The target is a NIPSNAP domain-containing protein from Hymenobacter, and the sequence used may represent just one of its domains. Its binding site spans a set of strands, where hydrophobic side chains lie beside arginines, along with neighboring loops and helices. The binder is a nanobody, numbered sequentially along its chain and not by an antibody scheme. All structures and effects described here came from computation, and none was measured in an experiment.

Target sequence: MLAYSTFQTLSAAEQQAYVKTWGIFMVTRPVGSFIVDLYFLEAGYYCEVWRQLPSTSVAFLRPFTEQAGLYPYLALINLPQDMLA

Starting nanobody: QVQLVESGGGLVQAGGSLRLSCAASGRDLSDSLTGWFRQAPGKEREFVAAIDRNGGPTYYADSVKGRFTISRDNAKNTVYLQMNSLKPEDTAVYYCAAEKYDYYSYYYYDDGFYWGQGTQVTVSS

Predicted starting complex, target first:
């Protein structure tokens, strides 16, 4: 598994291929004319794949490690009942 | 209300440079994914570059990587696109865009981005 710093050095095409092979799909969110898919990478980071409508072509990839990057997804994900209540 | 105003476009010869600016009001760009898209006649609007919130990473389309640099000046609430080694295929209207999401409206899935009016970049051969 590629470390986050190594993943960031890849071209967009290489990142897309890597996420297709090794990414664990989590959830999709719409953002205006974009569809955004969130993936988890087991080395400990996330990557969004932004595709523009109507073509669905990949516009860019947005890797991140910060939990703040997950905030847009909180309403879309069933959280485990671990006692945030 | 949120406004994004682009400036810095113009006519330049191939190999030249331009610097685009996107000044924002009504929203702090340090809290948003902010970036540049471009649209050439007869083509879809395409991604160019983006800078993530609060000192986060930058992102580039493969076609501009190494030639374009995105940056932010938080004191001026402005995002810049430095475009070097310009080519005729870079000719387009360049649009600034900022993601609408904020922490208090995470249930709000409106349209996703604020957009500027665009600035024309023309690269002659």
């Amino acid at each position: 598994m590629l470390a986050y710093s190594t993943f960031q050095t890849l071209s967009a095409a290489e990142q897309q291929a890597y996420v297709k092979t090794w990414g664990i799909f989590m959830v999709t969110r719409p953002v205006g004319s974009f569809i955004v898919d969130l993936y988890f990478l087991e080395a400990g980071y996330y990557c969004e794949v932004w595709r523009q409508l109507p073509s669905t072509s990949v516009a860019f990839l947005r890797p991140f490690t910060e939990q703040a990057g997950l905030y847009p997804y909180l309403a879309l994900i069933n959280l485990p009942q671990d006692m945030l209540a | 209300q949120v406004q994004l105003v682009e400036s810095g476009g113009g006519l330049v010869q191939a190999g030249g440079s331009l610097r685009l600016s996107c000044a924002a009001s009504g929203r702090d760009l340090s809290d948003s994914l902010t970036g540049w898209f471009r649209q050439a006649p007869g083509k879809e609007r395409e991604f160019v570059a983006a800078i993530d919130r609060n000192g986060g990473p930058t992102y580039y389309a493969d076609s501009v990587k190494g030639r374009f640099t995105i940056s932010r000046d938080n004191a001026k609430n402005t995002v810049y696109l430095q475009m070097n080694s310009l080519k005729p295929e870079d000719t387009a209207v360049y649009y600034c865009a900022a993601e609408k999401y904020d922490y208090y409206s995470y249930y709000y899935y409106d349209d996703g981005f604020y957009w500027g009016q665009g600035t024309q970049v023309t690269v002659s051969s």

In the starting model, the nanobody's L33, F37, F47 and F113 covered a hydrophobic patch formed by the target's V31, F34, W50, A59 and F60. The nanobody's D52 and E99 paired with target arginines, while tyrosines in CDR3 reached the helix that carries the target's P72. Each mutant was built from the working design, the best found up to that point, and compared with it.

The first mutant carried D110P in CDR3, where the aspartate had no lasting contact with the target. This edit was predicted to stabilize the complex and entered the working design. Proline made no steady contact either, but the nanobody's Y103 gained a hydrogen bond to the target's R62 and packed against its A68 and P72. The benefit was probably indirect, through a change in how the loop sat.

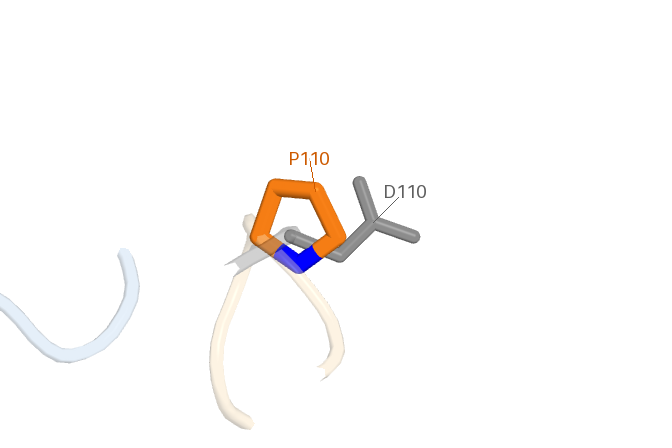
D110P, with the old side chain in gray and the new one in orange; target residues, blue in these close-ups, are too distant to appear here. Throughout, dashed lines are the polar contacts of just the one model drawn; the description keeps to bonds found in a majority of the models.

The next mutant combined R53K and Y59W in CDR2. R53 had formed a salt bridge with the target's E66 while lying near the like charge of its R62, and Y59 had rested on the target's R62 and P63. The pair was predicted to destabilize the complex greatly and was dropped. Lysine lost the salt bridge, and tryptophan gave up P63 while gaining a hydrogen bond to the backbone of the target's L61. The nanobody's D62 also lost its hold on the target's A12 and A13. Either edit could have been responsible.

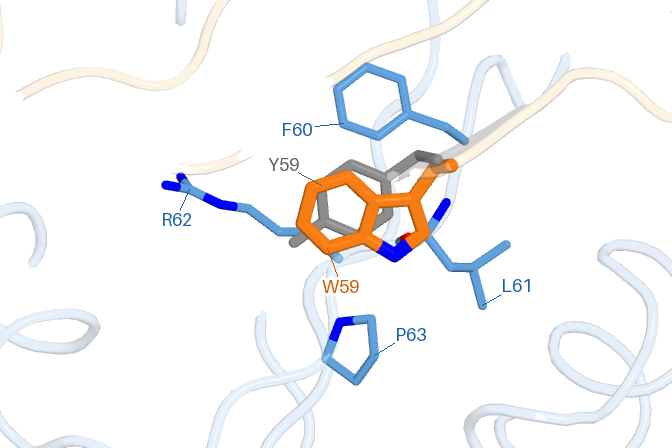
Y59W beside the target's F60, L61, R62 and P63.

L33I altered a CDR1 leucine that packed against the target's W50, F60 and R62. A large predicted destabilization followed, so leucine stayed. Of those three residues, isoleucine reached only F60, and the nanobody's Y103 lost its contacts with R62 and P72. Isoleucine is the same size as leucine but branches nearer the backbone, which suggested that shape mattered here.

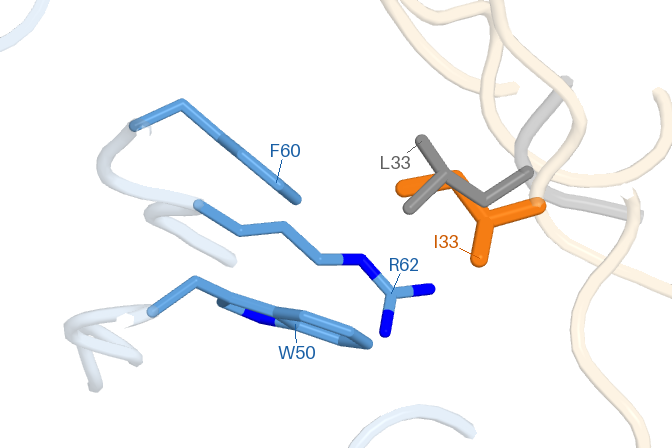
L33I with the target's W50, F60 and R62.

Y59M and Y104D were then tested together. The CDR2 tyrosine had lain against the target's R62 and P63, whereas Y104 in CDR3 had no steady partner. The mutant was predicted to stabilize the complex, and both edits were carried forward. Methionine kept the contact with R62, the nanobody's P57 now met P63, and D104 remained unengaged. A flexible methionine may have let CDR2 settle differently, but its contribution could not be separated from that of the aspartate.

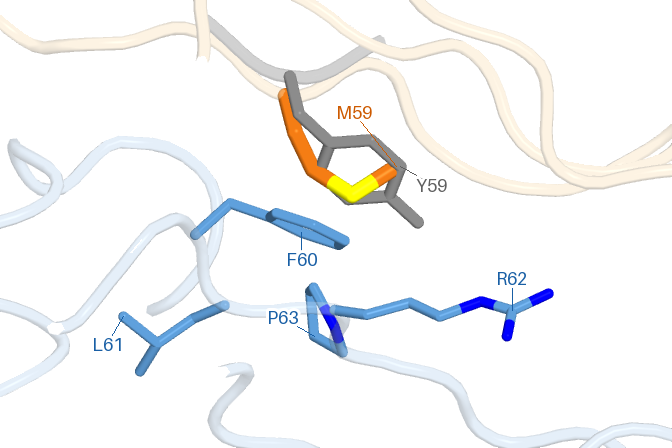
Y59M near the target's F60, L61, R62 and P63.

Another mutant paired L33W with G112N, replacing the leucine that lay on the target's W50, F60 and R62 and a CDR3 glycine that only grazed its V31 and G32. The complex was predicted to be destabilized, and neither edit was kept. Tryptophan retained F60 and R62 but missed W50, while asparagine remained as peripheral as glycine. The bulky ring may have fitted poorly, although the two edits were not tested apart.

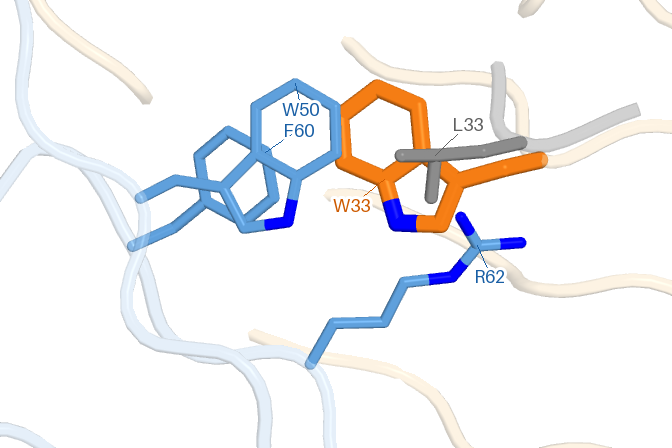
L33W alongside the target's W50, F60 and R62.

Y103K replaced the CDR3 tyrosine that hydrogen-bonded to the target's R62 and lay against its P72. Predicted stability was essentially unchanged, and the working design kept tyrosine. Lysine made no persistent contact, so the tyrosine's interactions were apparently dispensable. A contact seen in a model need not contribute much.

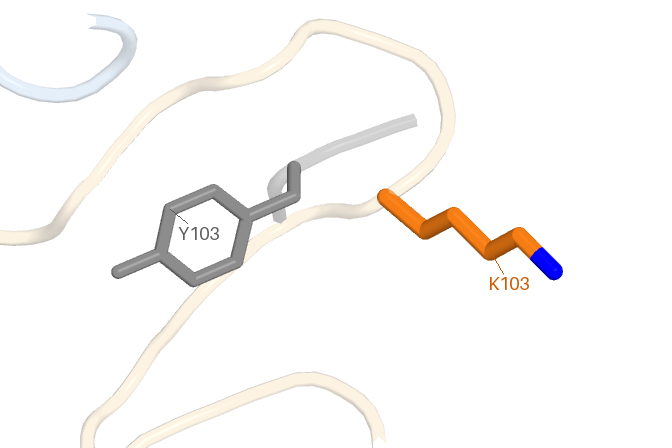
Y103K, with the earlier nanobody superimposed on the new pose and no target residue near enough to draw.

G112T put a branched side chain on the glycine at the edge of the target's V31 and G32. It was predicted neither to stabilize nor to destabilize the complex appreciably and was not adopted. Threonine only brushed the same residues. The nanobody's neighboring D111 gained a salt bridge to the target's R29 and packing against V31, with no evident net benefit.

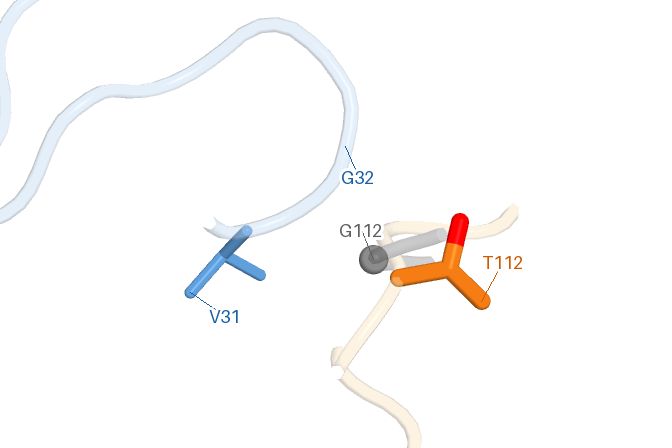
G112T next to the target's V31 and G32.

L33V shortened the leucine that spanned the target's W50, F60 and R62. The edit was predicted to destabilize the complex severely and was discarded. Valine touched only R62, probably because it was too short to reach the two aromatic rings.

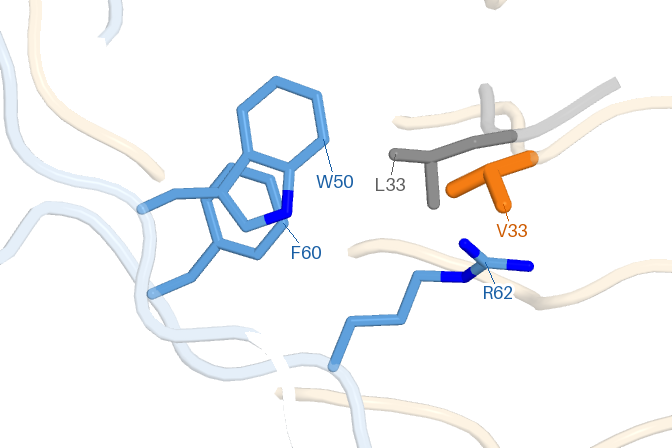
L33V with the target's W50, F60 and R62.

D52V exchanged a CDR2 aspartate, salt-bridged to the target's R62, for a nonpolar residue of similar size. The prediction was a strongly destabilized complex, so aspartate was retained. Valine still packed against R62 but could not complement its charge. The likely cost was an arginine covered by the nanobody yet deprived of one of its acidic partners.

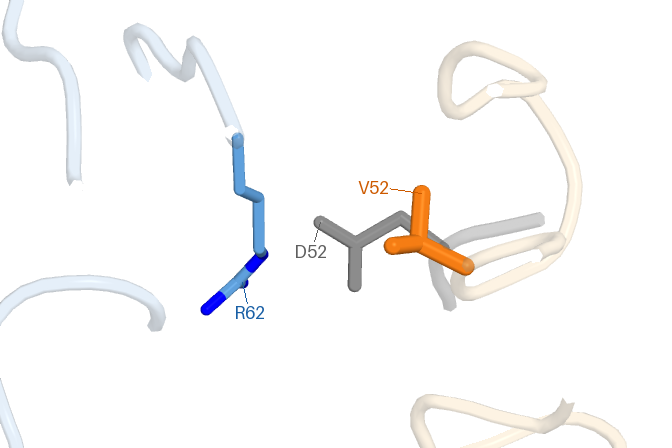
D52V beside the target's R62.

F113I changed the CDR3 phenylalanine that sat on the target's V31, F34 and W50. Predicted to stabilize the complex, this mutant became the working design. Isoleucine preserved all three contacts. In addition, the nanobody's F37 met the target's F60, its W115 met F34, and its Y103 packed against A68. The smaller hydrophobic side chain may have allowed the surrounding rings to approach the target more closely.

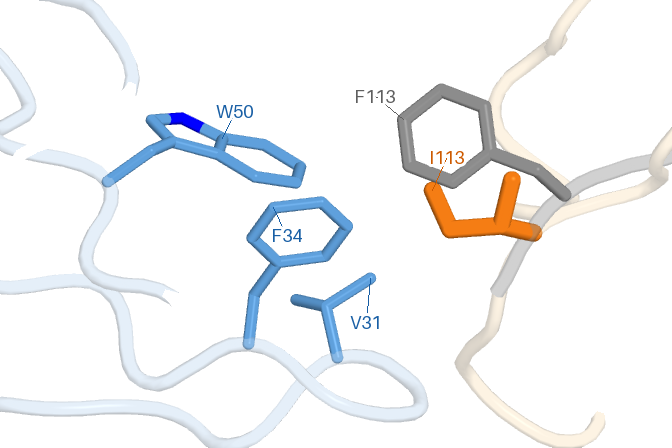
F113I among the target's V31, F34 and W50.

D111K reversed the charge of a CDR3 residue that, in the current working design, formed a salt bridge with the target's R29 and packed against V31. It was predicted to destabilize the complex and was set aside. Lysine held neither contact, and the nanobody's Y101 and Y103 lost their hydrogen bonds to the target. Repulsion from R29 may have disturbed the loop beyond the edited position.

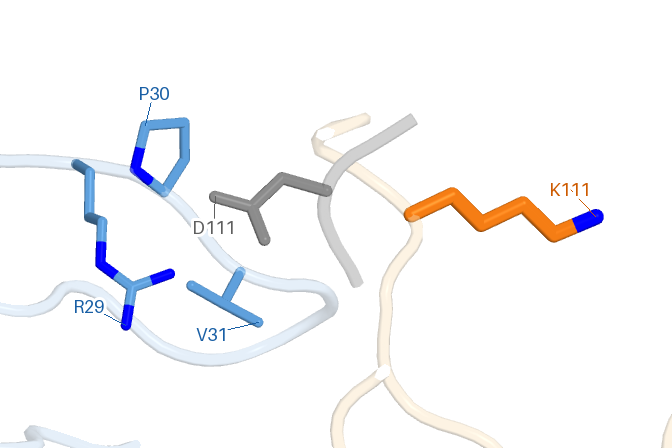
D111K near the target's R29, P30 and V31.

P110Y placed an aromatic ring where the proline had no regular contact with the target. The predicted effect on stability was negligible, and proline remained. Tyrosine found no steady partner, and the nanobody's Y101 lost its hydrogen bond to the backbone of the target's Y71 at little apparent cost.

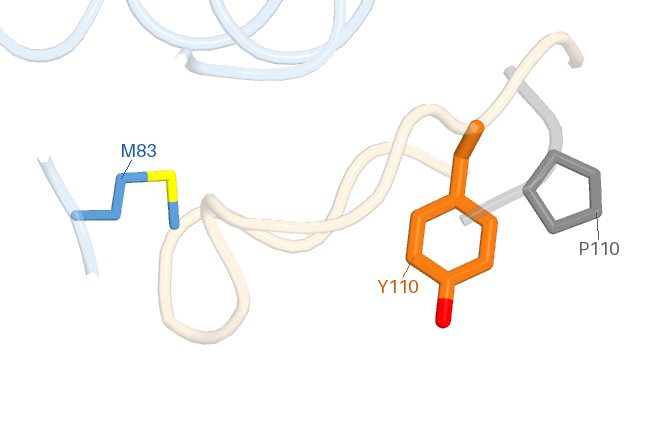
P110Y with the target's M83.

L33Q introduced a polar amide in place of the leucine on the target's W50, F60 and R62. This edit was predicted to destabilize the complex and was not retained. Glutamine packed against F60 and R62 and added a hydrogen bond to the arginine, but it missed W50. Every replacement at this position had lost W50, which pointed to the value of leucine's fit across all three residues.

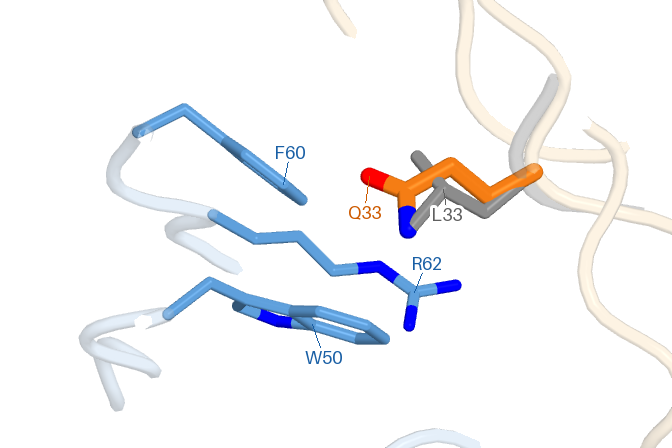
L33Q with the target's W50, F60 and R62.

D52Y was next combined with Y108F. The aspartate had packed and paired with the target's R62, while the CDR3 tyrosine had rested on the target's helical A75 and L76. A large destabilization was predicted, and the working design stood. The mutant could not be placed reliably on the target, so its contacts could not be interpreted. Loss of the salt bridge was a plausible cause, given D52V, but an effect of Y108F could not be excluded.

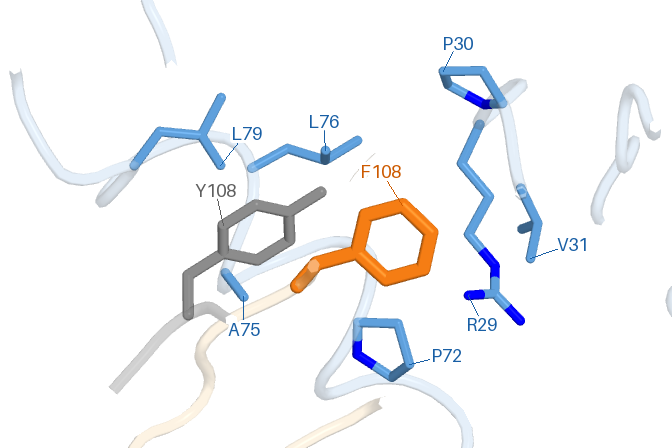
Y108F, with the mutant superimposed on the earlier design's pose, near target residues including R29, P72, A75 and L76.

R53E and E99K reversed two charges at once. R53 had paired with the target's E66, and E99 in CDR3 had bridged the target's R29 and R62. Together they were predicted to destabilize the complex sharply and were abandoned. The modelled arrangement was again too uncertain to assign contacts. Each edit would be expected to turn attraction into repulsion, though their separate costs remained unknown.

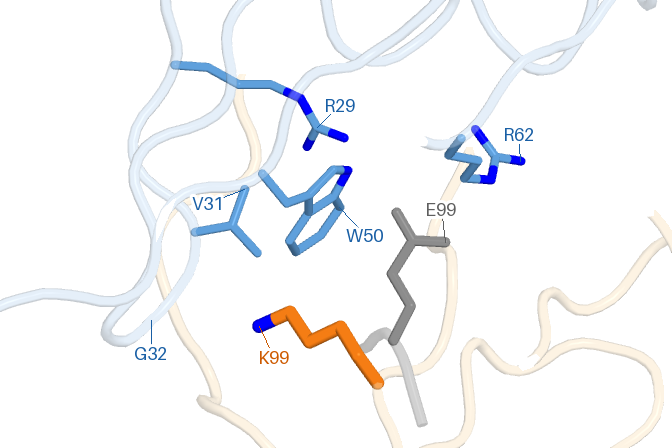
E99K amid the target's R29, V31, G32, W50 and R62.

P110K put a positive charge in place of the CDR3 proline, which lacked a steady target partner. The complex was predicted to be about as stable as before, so the working design was unchanged. Lysine likewise made no lasting contact. Because proline, tyrosine and lysine performed alike, the earlier gain may have owed more to removing aspartate than to any special property of proline.

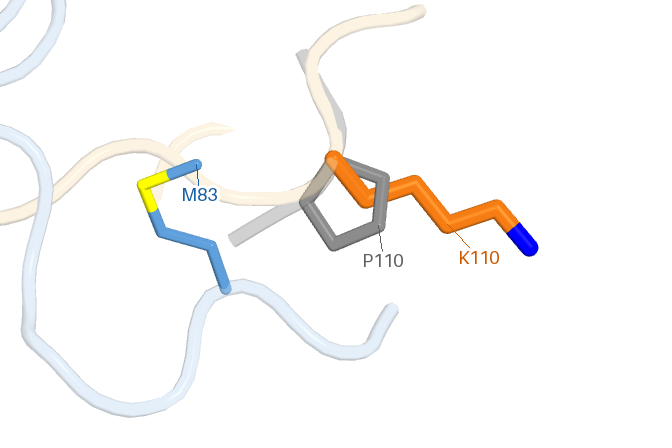
P110K with the target's M83.

The best design overall carried Y59M, Y104D, D110P and F113I. Its complex was predicted to be far more stable than the starting one, and its interface was modelled with confidence.

Final nanobody: QVQLVESGGGLVQAGGSLRLSCAASGRDLSDSLTGWFRQAPGKEREFVAAIDRNGGPTMYADSVKGRFTISRDNAKNTVYLQMNSLKPEDTAVYYCAAEKYDYDSYYYYPDGIYWGQGTQVTVSS

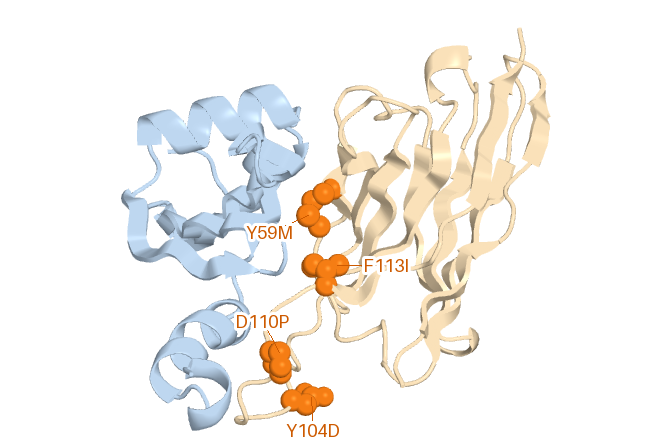
The final complex, with the target in pale blue, the nanobody in pale orange and the side chains that differ from the start as orange spheres.

For this target, the predictions favor closely fitted hydrophobic side chains on the strands and acidic partners for the arginines. Leucine at nanobody position 33 spans the target's W50, F60 and R62, and isoleucine is preferred to phenylalanine at 113, against V31, F34 and W50. The nanobody's D52, E99 and D111 complement the target's R62 and R29, while its R53 pairs with E66, although only D52 and D111 were tested singly. M59 and D104 are favored as a pair, and nanobody positions 103, 110 and 112 tolerate some variety. The predictions argue against shorter, bulkier, polar or differently branched residues at 33, removal of the charge at 52, a return to aspartate at 110, and positive charges facing the target's arginines.